Mutating an antibody Fv against a bacterial DUF1353 protein

The target is a bacterial protein containing a DUF1353 domain, and the sequence used may be just one domain of it. The site spans strands, loops and helices, where acidic and basic side chains mingle with hydrophobic ones. The binder is an antibody Fv, made of a heavy and a light variable domain.

Target sequence: MEIRRPILKPYDKDKFELVGEYRHKEIIVPTGYKTNGANVPRIFWSIFPPNSPEYLSATLVHDWLCEQREFQKADEILREMMSELGCSKLKVWIFYTACRIYHKFRYGA

Starting Fv: VH: QVQLVQSGAEVKKPGSSVKVSCKASGYTPPASLTHWVRQAPGQGLEWIGYIYTRDGSTEYNQKFKDKATITADESTNTAYMELSSLRSEDTAVYYCARYGTSGTYWGQGTLVTVSS VL: DIQMTQSPSTLSASVGDRVTITCSASSSIESVHWYQQKPGKAPKLLIYTTDRLQSGVPARFSGSGSGTEFTLTISSLQPDDFATYYCHQSWNRTNTFGQGTKVEVK

A model of the two together, with the target as the first chain:
């Protein structure tokens, strides 16, 4: 399935608002959702900006699922979407692993 | 899994108001987007509006802007829709629906009957 | 204020038939969603974002279209498919359903 790009507008530095509803499979990110792509641990932000156009669709959905407290699903979908978007295997592994460890440790999830 | 349970059927007189509740059970996220949809007997679906509890924002179908008021109580994980100035044309089954991570969840429906 | 008009309003069909339902929007929209509803039950999502099959929905259902014209197709109608179908748009924060298409036994 082709990963569609979301339509976002900036509303603050590194913060975006979703202009139109974004759907990925059964996951629905509502219009007006505000995100900075930021459930990747901050230590990686200087190397892998959370709002990079390369994987922004993936981090949008990930933020939404994390807000819904579906952390394991969020991390798995992040890996899936980043891979489908053509991100390097190393980048995908780093994002997935960092998020998985953080969520497991911080939330038991 | 989220399960949406709506309040029971209501019979109301014209000119009165009714408040329908929609309570989510299961894991309760800090923010939710709850839609309200109605279906008059033998008729199609009409979207009424939604509330997004993260910032309290609402949107309404223009037809219902002066008829319906949608609110939410995050502490009880319950959304509400109040219908004012009821008329017989407002007789319908009213559904709540929420966005989920595995699809859209729908309540069982609440029949509101407006008759003298 | 986007209006969604479905055709036909009622469709008589037999098991095995190919069924096509159309949905016309009053102005250009990005996508539509399709729901199935049986009497006494809440609607069930079949197709989202015009052509994407919802999980657990049989492959005989498909969707297509763009701009103002969208279609739902059932390639070989099954007994479970006699129901009412709605198109739905949710772009621009507002939502609109089509008036519905009832698929009934010929």
């Amino acid at each position: 399935m082709e990963i569609r790009r979301p339509i976002l507008k900036p509303y603050d530095k590194d913060k975006f608002e979703l202009v139109g509803e974004y759907r990925h499979k059964e996951i629905i990110v509502p219009t007006g959702y505000k995100t900075n792509g930021a459930n990747v641990p901050r230590i990686f932000w200087s190397i892998f900006p959370p709002n990079s156009p390369e994987y922004l669709s993936a981090t949008l959905v990930h933020d939404w699922l994390c807000e819904q407290r579906e952390f394991q699903k969020a991390d798995e979908i992040l890996r899936e979407m980043m891979s489908e978007l053509g991100c390097s295997k190393l980048k995908v592994w780093i994002f997935y692993t960092a998020c998985r460890i953080y969520h497991k440790f911080r939330y038991g999830a | 899994q989220v399960q949406l349970v709506q309040s029971g059927a209501e019979v109301k007189k014209p000119g009165s108001s009714v408040k329908v509740s929609c309570k989510a059970s299961g894991y309760t996220p800090p923010a939710s987007l709850t839609h309200w949809v109605r279906q008059a007997p033998g008729q199609g679906l009409e979207w009424i509006g939604y509330i997004y509890t993260r910032d309290g924002s609402t949107e309404y179908n223009q037809k219902f802007k002066d008829k319906a008021t949608i609110t939410a109580d995050e502490s009880t994980n319950t959304a509400y829709m109040e219908l004012s100035s009821l008329r017989s044309e407002d007789t319908a089954v009213y559904y709540c629906a929420r966005y989920g991570t595995s699809g859209t969840y729908w309540g069982q429906g609440t029949l509101v009957t407006v008759s003298s | 204020d986007i209006q969604m008009t479905q055709s036909p309003s009622t469709l008589s069909a037999s098991v095995g038939d190919r069924v096509t339902i159309t949905c016309s929007a009053s102005s250009s929209i990005e996508s539509v969603h399709w729901y199935q509803q049986k009497p006494g039950k809440a609607p069930k999502l079949l197709i989202y974002t015009t052509d994407r099959l919802q999980s657990g929905v049989p492959a005989r259902f498909s969707g297509s279209g763009s701009g103002t014209e969208f279609t739902l197709t059932i390639s070989s109608l099954q007994p479970d498919d006699f129901a009412t179908y709605y198109c739905h748009q949710s772009w621009n924060r507002t939502n609109t359903f089509g008036q519905g298409t009832k698929v009934e036994v010929k």

Binder residues carry the prefix H: or L: for the heavy or light chain, and target residues have none. Numbering runs sequentially along each chain rather than following an antibody scheme. Every binding outcome is computed from a predicted structure of the interface, and neither is measured. Each round compares one mutation with the baseline, the best design so far, which at first is the starting Fv.

Round 1. L:E30Y is predicted to weaken binding. The glutamate, in CDR-L1, has no consistent contact with the target, and the tyrosine variant cannot be placed reliably on it. The contacts therefore leave the result unexplained, although exchanging a negative charge for a bulky ring may be unwelcome near the target's R4. The baseline keeps its glutamate.

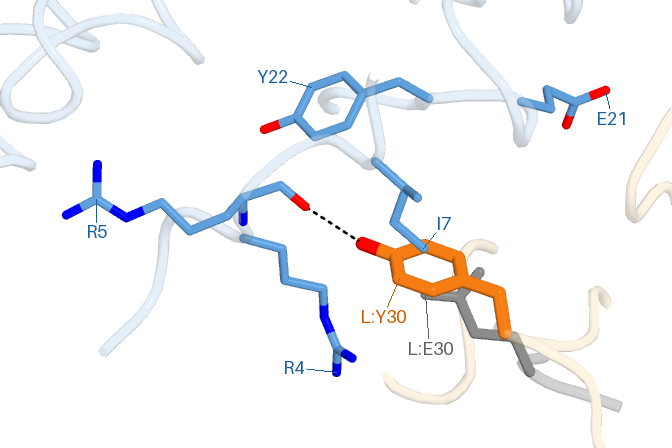
L:E30Y near R4, I7 and E21, with the old side chain in gray, the new one in orange and target residues in blue. Each close-up shows one of several predicted models, with close polar atoms joined by dashes; the text follows the consensus of the predictions, so the two can differ.

Round 2. After H:A31V, predicted binding to the target is reduced. The alanine in CDR-H1 rests against E67, whereas the valine variant has no dependable binding geometry. Valine branches close to the backbone, so it may crowd a spot that accommodates a methyl group. The alanine stays.

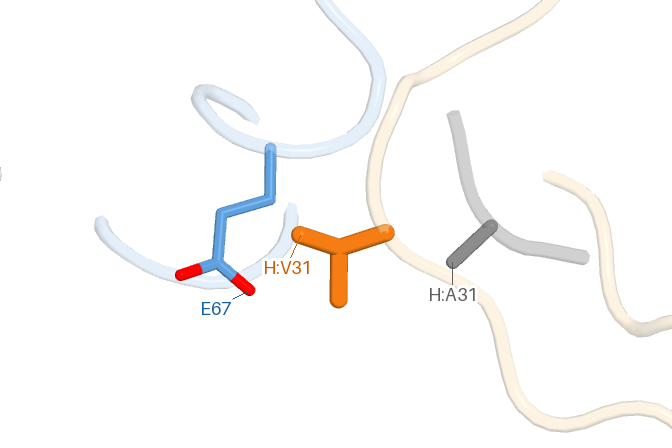
H:A31V beside target residue E67.

Round 3. The expected effect of H:T104S on affinity is strongly detrimental. This CDR-H3 threonine only grazes I28, and with serine the model settles on no clear arrangement of the complex. So light a contact hardly accounts for so large a loss. The threonine's methyl group may instead help to hold the loop in shape. The mutation is discarded.

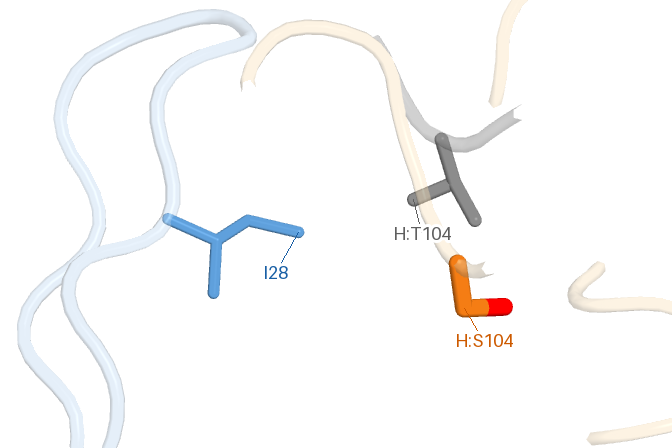
H:T104S beside target residue I28.

Round 4. L:W91N yields a binder predicted to hold the target more loosely. The tryptophan in CDR-L3 lies against I7 and G20, while the asparagine variant's position on the target is uncertain. Glycine leaves the backbone exposed, so a broad ring can approach closely and cover the neighboring isoleucine as well. A small polar amide probably cannot replace that surface, and the tryptophan is retained.

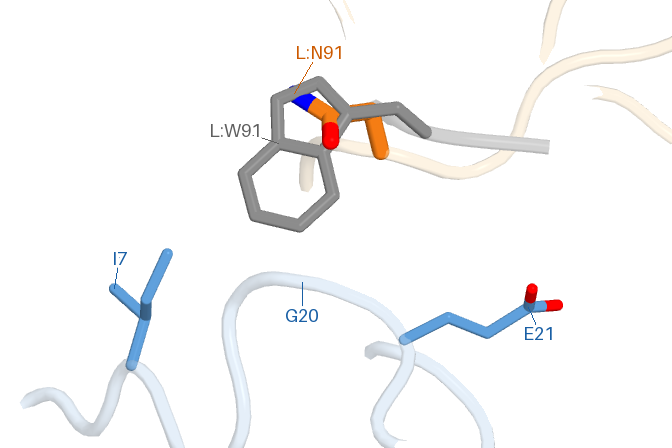
L:W91N with target residues I7, G20 and E21.

Round 5. Set against the baseline, the H:Y99M variant is far inferior in predicted binding. The CDR-H3 tyrosine does two jobs, hydrogen bonding to E21 and packing against I28 and P30. No reliable complex emerges with methionine, which is hydrophobic but has neither a hydroxyl nor a rigid ring. Either feature could matter, since this mutation removes them together. The baseline is unchanged.

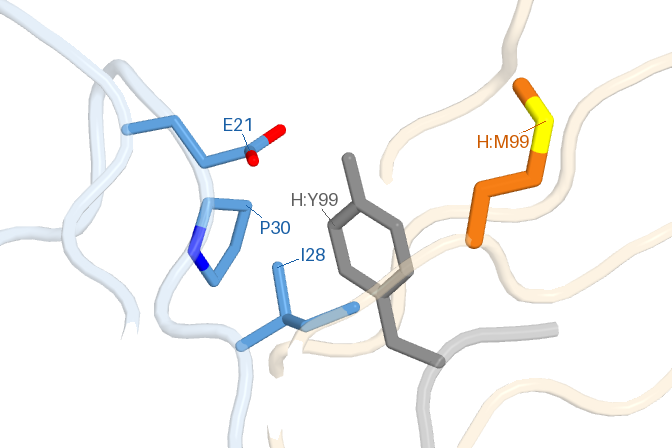
H:Y99M with E21, I28 and P30, the variant superimposed on the earlier design's pose.

Round 6. H:L33Y weakens predicted binding. The leucine in CDR-H1 makes a nonpolar contact with the target's P30, and the tyrosine variant lacks a well-defined placement. Aromatic rings often sit well on proline, but here the longer, stiffer side chain may not fit the space. Leucine remains.

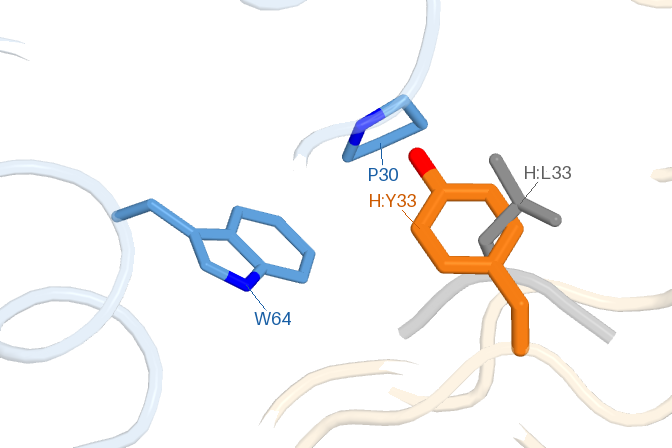
H:L33Y near target residues P30 and W64.

Round 7. Modelled binding after L:Y48W is about unchanged. This framework tyrosine lies against R23 and K25 and hydrogen bonds to the K25 backbone. Tryptophan instead bonds to the backbone of E26 and leans on I28. Elsewhere, H:L33 and H:Y50 reach G32 and H:D55 reaches K34, while H:Y52 loses its hydrogen bond to E67 and L:W91 leaves G20. The gains and losses appear to cancel, suggesting that either aromatic donor can serve here. With no clear advantage, the mutation is not adopted.

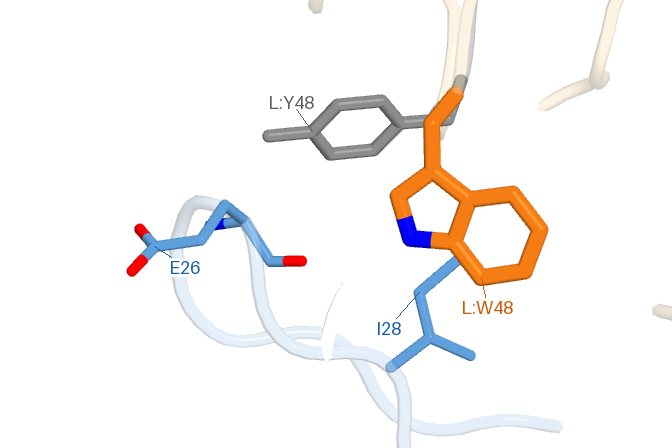
L:Y48W with E26 and I28, the old binder superimposed on the new pose.

Round 8. The expected effect of H:R54Q on affinity is detrimental. The arginine in CDR-H2 forms a salt bridge with E67, hydrogen bonds to the K34 backbone and lies along Y33 and E67. The glutamine variant gives no trustworthy model of the complex. Glutamine can still donate hydrogen bonds, but it is shorter and neutral, so the loss of reach and charge is a likely cause. Arginine is kept.

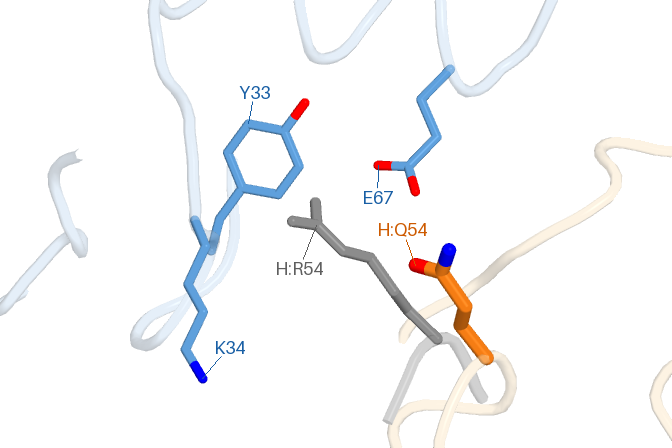
H:R54Q with Y33, K34 and E67, the variant superimposed on the earlier design's pose.

Round 9. H:T101I yields a binder predicted to be roughly equivalent to the baseline. The CDR-H3 threonine sits among L65, Q68, E70 and K73, hydrogen bonding to E70 and, through its backbone, to K73. Isoleucine still contacts Q68 and E70, and its backbone pairs with that of I28. The threonine's hydrogen bonds disappear, as does the one from H:Y52 to E67. The hydroxyl thus seems dispensable when a similarly branched residue finds other contacts. The baseline retains threonine.

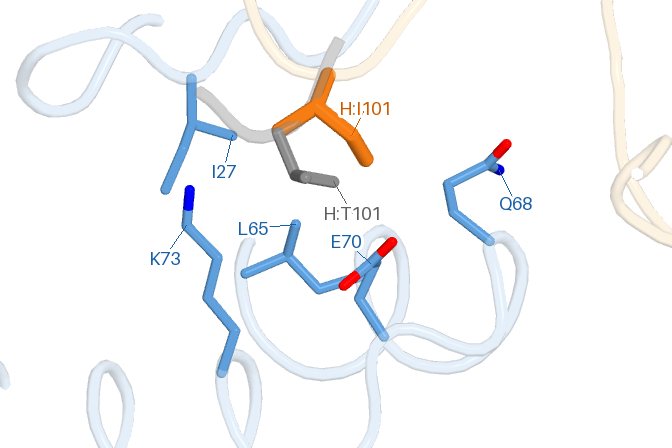
H:T101I among target residues I27, L65, Q68, E70 and K73.

Round 10. The H:R54S variant is far inferior to the baseline in predicted binding. Serine is too short to reproduce the arginine's links to E67 and the K34 backbone, carries no charge, and leaves the complex without a dependable geometry. Both neutral replacements fare poorly, and the smaller fares worse, which suggests that length matters here as well as charge. Arginine again stays.

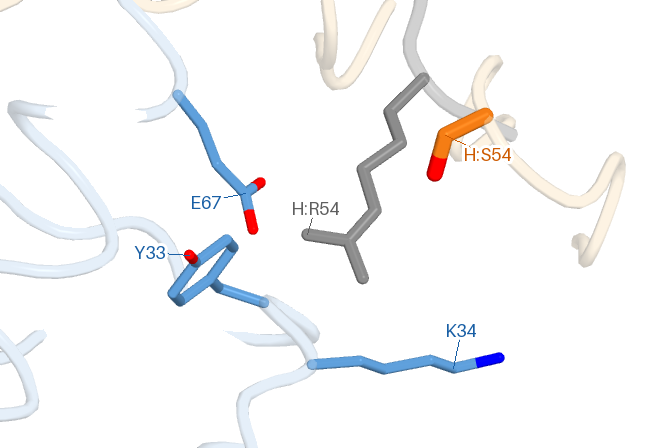
H:R54S with target residues Y33, K34 and E67.

Round 11. L:R52Y improves predicted binding. The arginine in CDR-L2 reaches the target's N-terminus, touching M1 and hydrogen bonding to the E2 backbone. Tyrosine lies against R23, E26 and I28 instead. A neutral ring plausibly suits this patch because it can cover the hydrocarbon parts of those side chains without bringing a positive charge near R23. The wider interface also adjusts: H:L33 meets G32, and the L:S90 backbone bonds to T31. These changes come with a net gain even though H:Y52 loses its hydrogen bond to E67 and H:T101 parts from E70. This variant becomes the baseline.

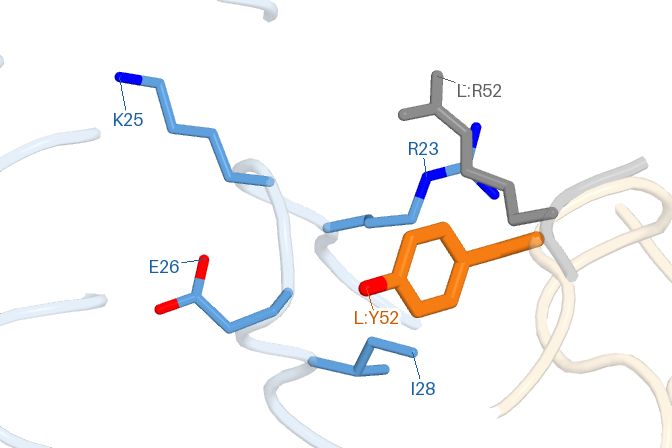
L:R52Y with R23, K25, E26 and I28, the old binder superimposed on the new pose.

Round 12. After L:N92P, predicted binding is reduced. The CDR-L3 asparagine hydrogen bonds to K9 and sits against V19, pairing with it backbone to backbone. Proline merely brushes V19, and L:Y52 loses contact with I28. The variant does gain a hydrogen bond from H:Y99 to E21, along with contacts of H:L33 with Y33 and L:Y48 with R23. Proline lacks a backbone NH and restricts the loop's shape, which may cost more than the loss of the asparagine itself. The mutation is dropped.

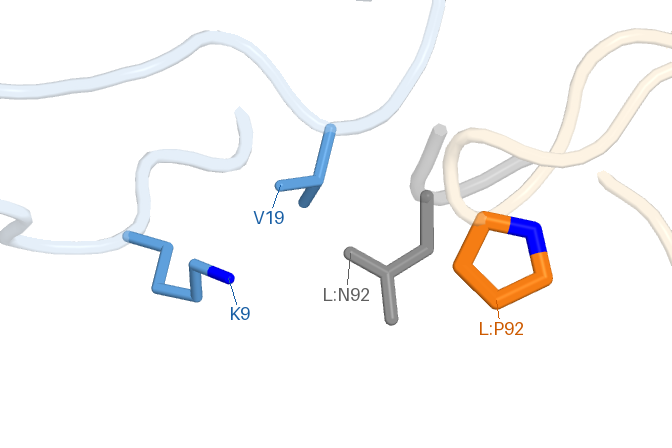
L:N92P with target residues K9 and V19.

Round 13. The expected effect of H:S102R on affinity is beneficial. The serine in CDR-H3 makes no persistent contact, whereas arginine extends along E26 and I27 and forms a salt bridge with E70. H:T101 regains its packing and hydrogen bond with E70, L:S90 now bonds to T31 through its side chain rather than its backbone, and L:Y52 leaves I28. The new positive charge lies close to K73, but the acidic neighbors and added packing apparently outweigh that repulsion. The arginine joins L:R52Y in the baseline.

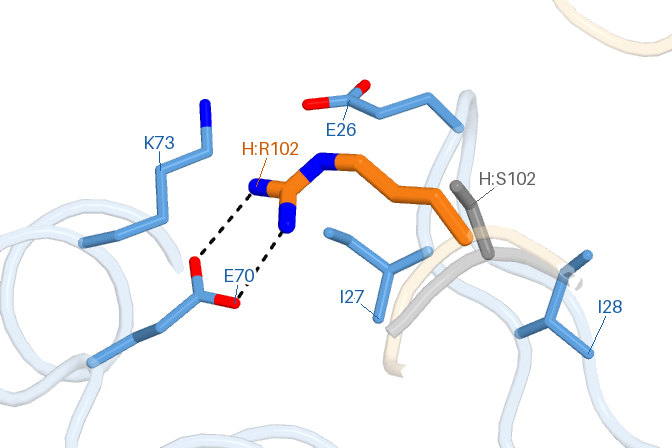
H:S102R among target residues E26, I27, E70 and K73.

Round 14. H:P30I yields a binder predicted to hold the target more tightly. In the current baseline, this CDR-H1 proline only skims E67. Isoleucine nestles against E67, R69, F71 and Y107, and its backbone hydrogen bonds to that of E67. The mutation supplies both a larger hydrophobic side chain for the aromatic patch and a backbone NH, and either may contribute. Nearby, H:Y27 gains contact with Q68 and trades its hydrogen bond to the R69 side chain for bonds to the Q68 and R69 backbone, while H:A31 leaves Y33. The mutation is carried forward.

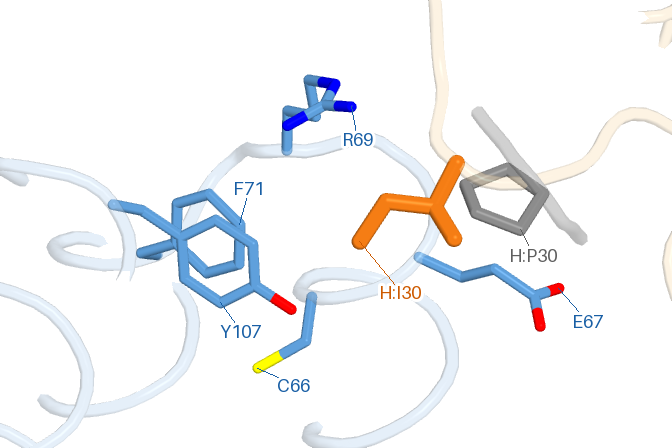
H:P30I with E67, R69, F71 and Y107, the old binder superimposed on the new pose.

Round 15. The L:N92E variant is essentially indistinguishable from the baseline in predicted binding. Glutamate gives up the asparagine's links to K9 and V19 and only lightly touches T31. Its neighbor L:W91 gains contact with E21 and a backbone hydrogen bond to T31. Meanwhile, L:H33 stops packing against E21, H:L33 leaves G32, and H:Y27 loses its bond to the R69 backbone. The asparagine's contacts therefore seem replaceable, consistent with a penalty specific to proline in round 12, although the baselines differ. Asparagine is retained.

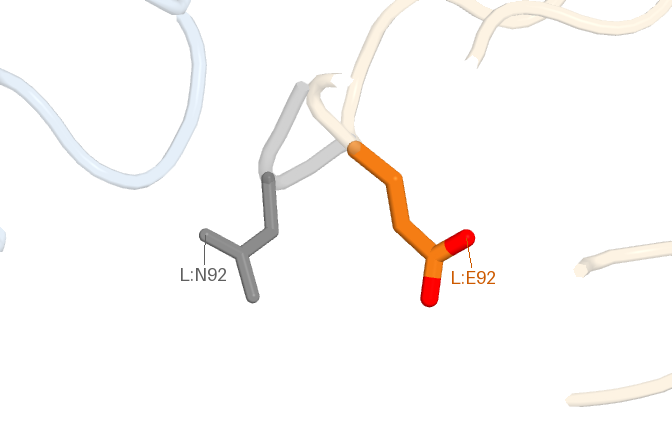
L:N92E, with the old binder superimposed on the new pose and no target residue close enough to be drawn.

The best design overall is the one from round 14, combining L:R52Y, H:S102R and H:P30I. Its predicted binding is far better than that of the starting Fv, and its interface is modelled with confidence.

Final Fv: VH: QVQLVQSGAEVKKPGSSVKVSCKASGYTPIASLTHWVRQAPGQGLEWIGYIYTRDGSTEYNQKFKDKATITADESTNTAYMELSSLRSEDTAVYYCARYGTRGTYWGQGTLVTVSS VL: DIQMTQSPSTLSASVGDRVTITCSASSSIESVHWYQQKPGKAPKLLIYTTDYLQSGVPARFSGSGSGTEFTLTISSLQPDDFATYYCHQSWNRTNTFGQGTKVEVK

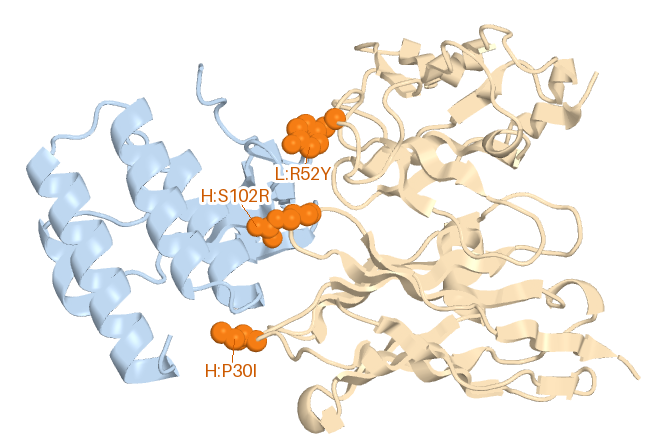
The whole final complex, with the target in pale blue, the binder in pale orange and the side chains that differ from the start as orange spheres.

On the heavy chain, the predictions favor a hydrophobic residue with a free backbone NH at H:30, beside E67, F71 and Y107. They also favor long, positive side chains facing the target's glutamates, with H:R54 meeting E67 and H:R102 meeting E26 and E70. Tyrosine is preferred at H:99, where it bonds to E21 and rests on P30, and threonine at H:104, for reasons the contacts do not reveal.

On the light chain, the predictions favor aromatic rings: tyrosine at L:52 against R23, K25 and E26, and tryptophan at L:91 over I7, V19 and G20. There is some latitude at L:48 for tryptophan, at L:92 for glutamate and at H:101 for isoleucine, though none offers a predicted gain. The changes to avoid are added bulk at H:31 or H:33, shorter neutral residues at H:54, loss of the ring at H:99 or L:91, serine at H:104, proline at L:92, and tyrosine in place of L:E30, which forms a salt bridge with R4 in the final model.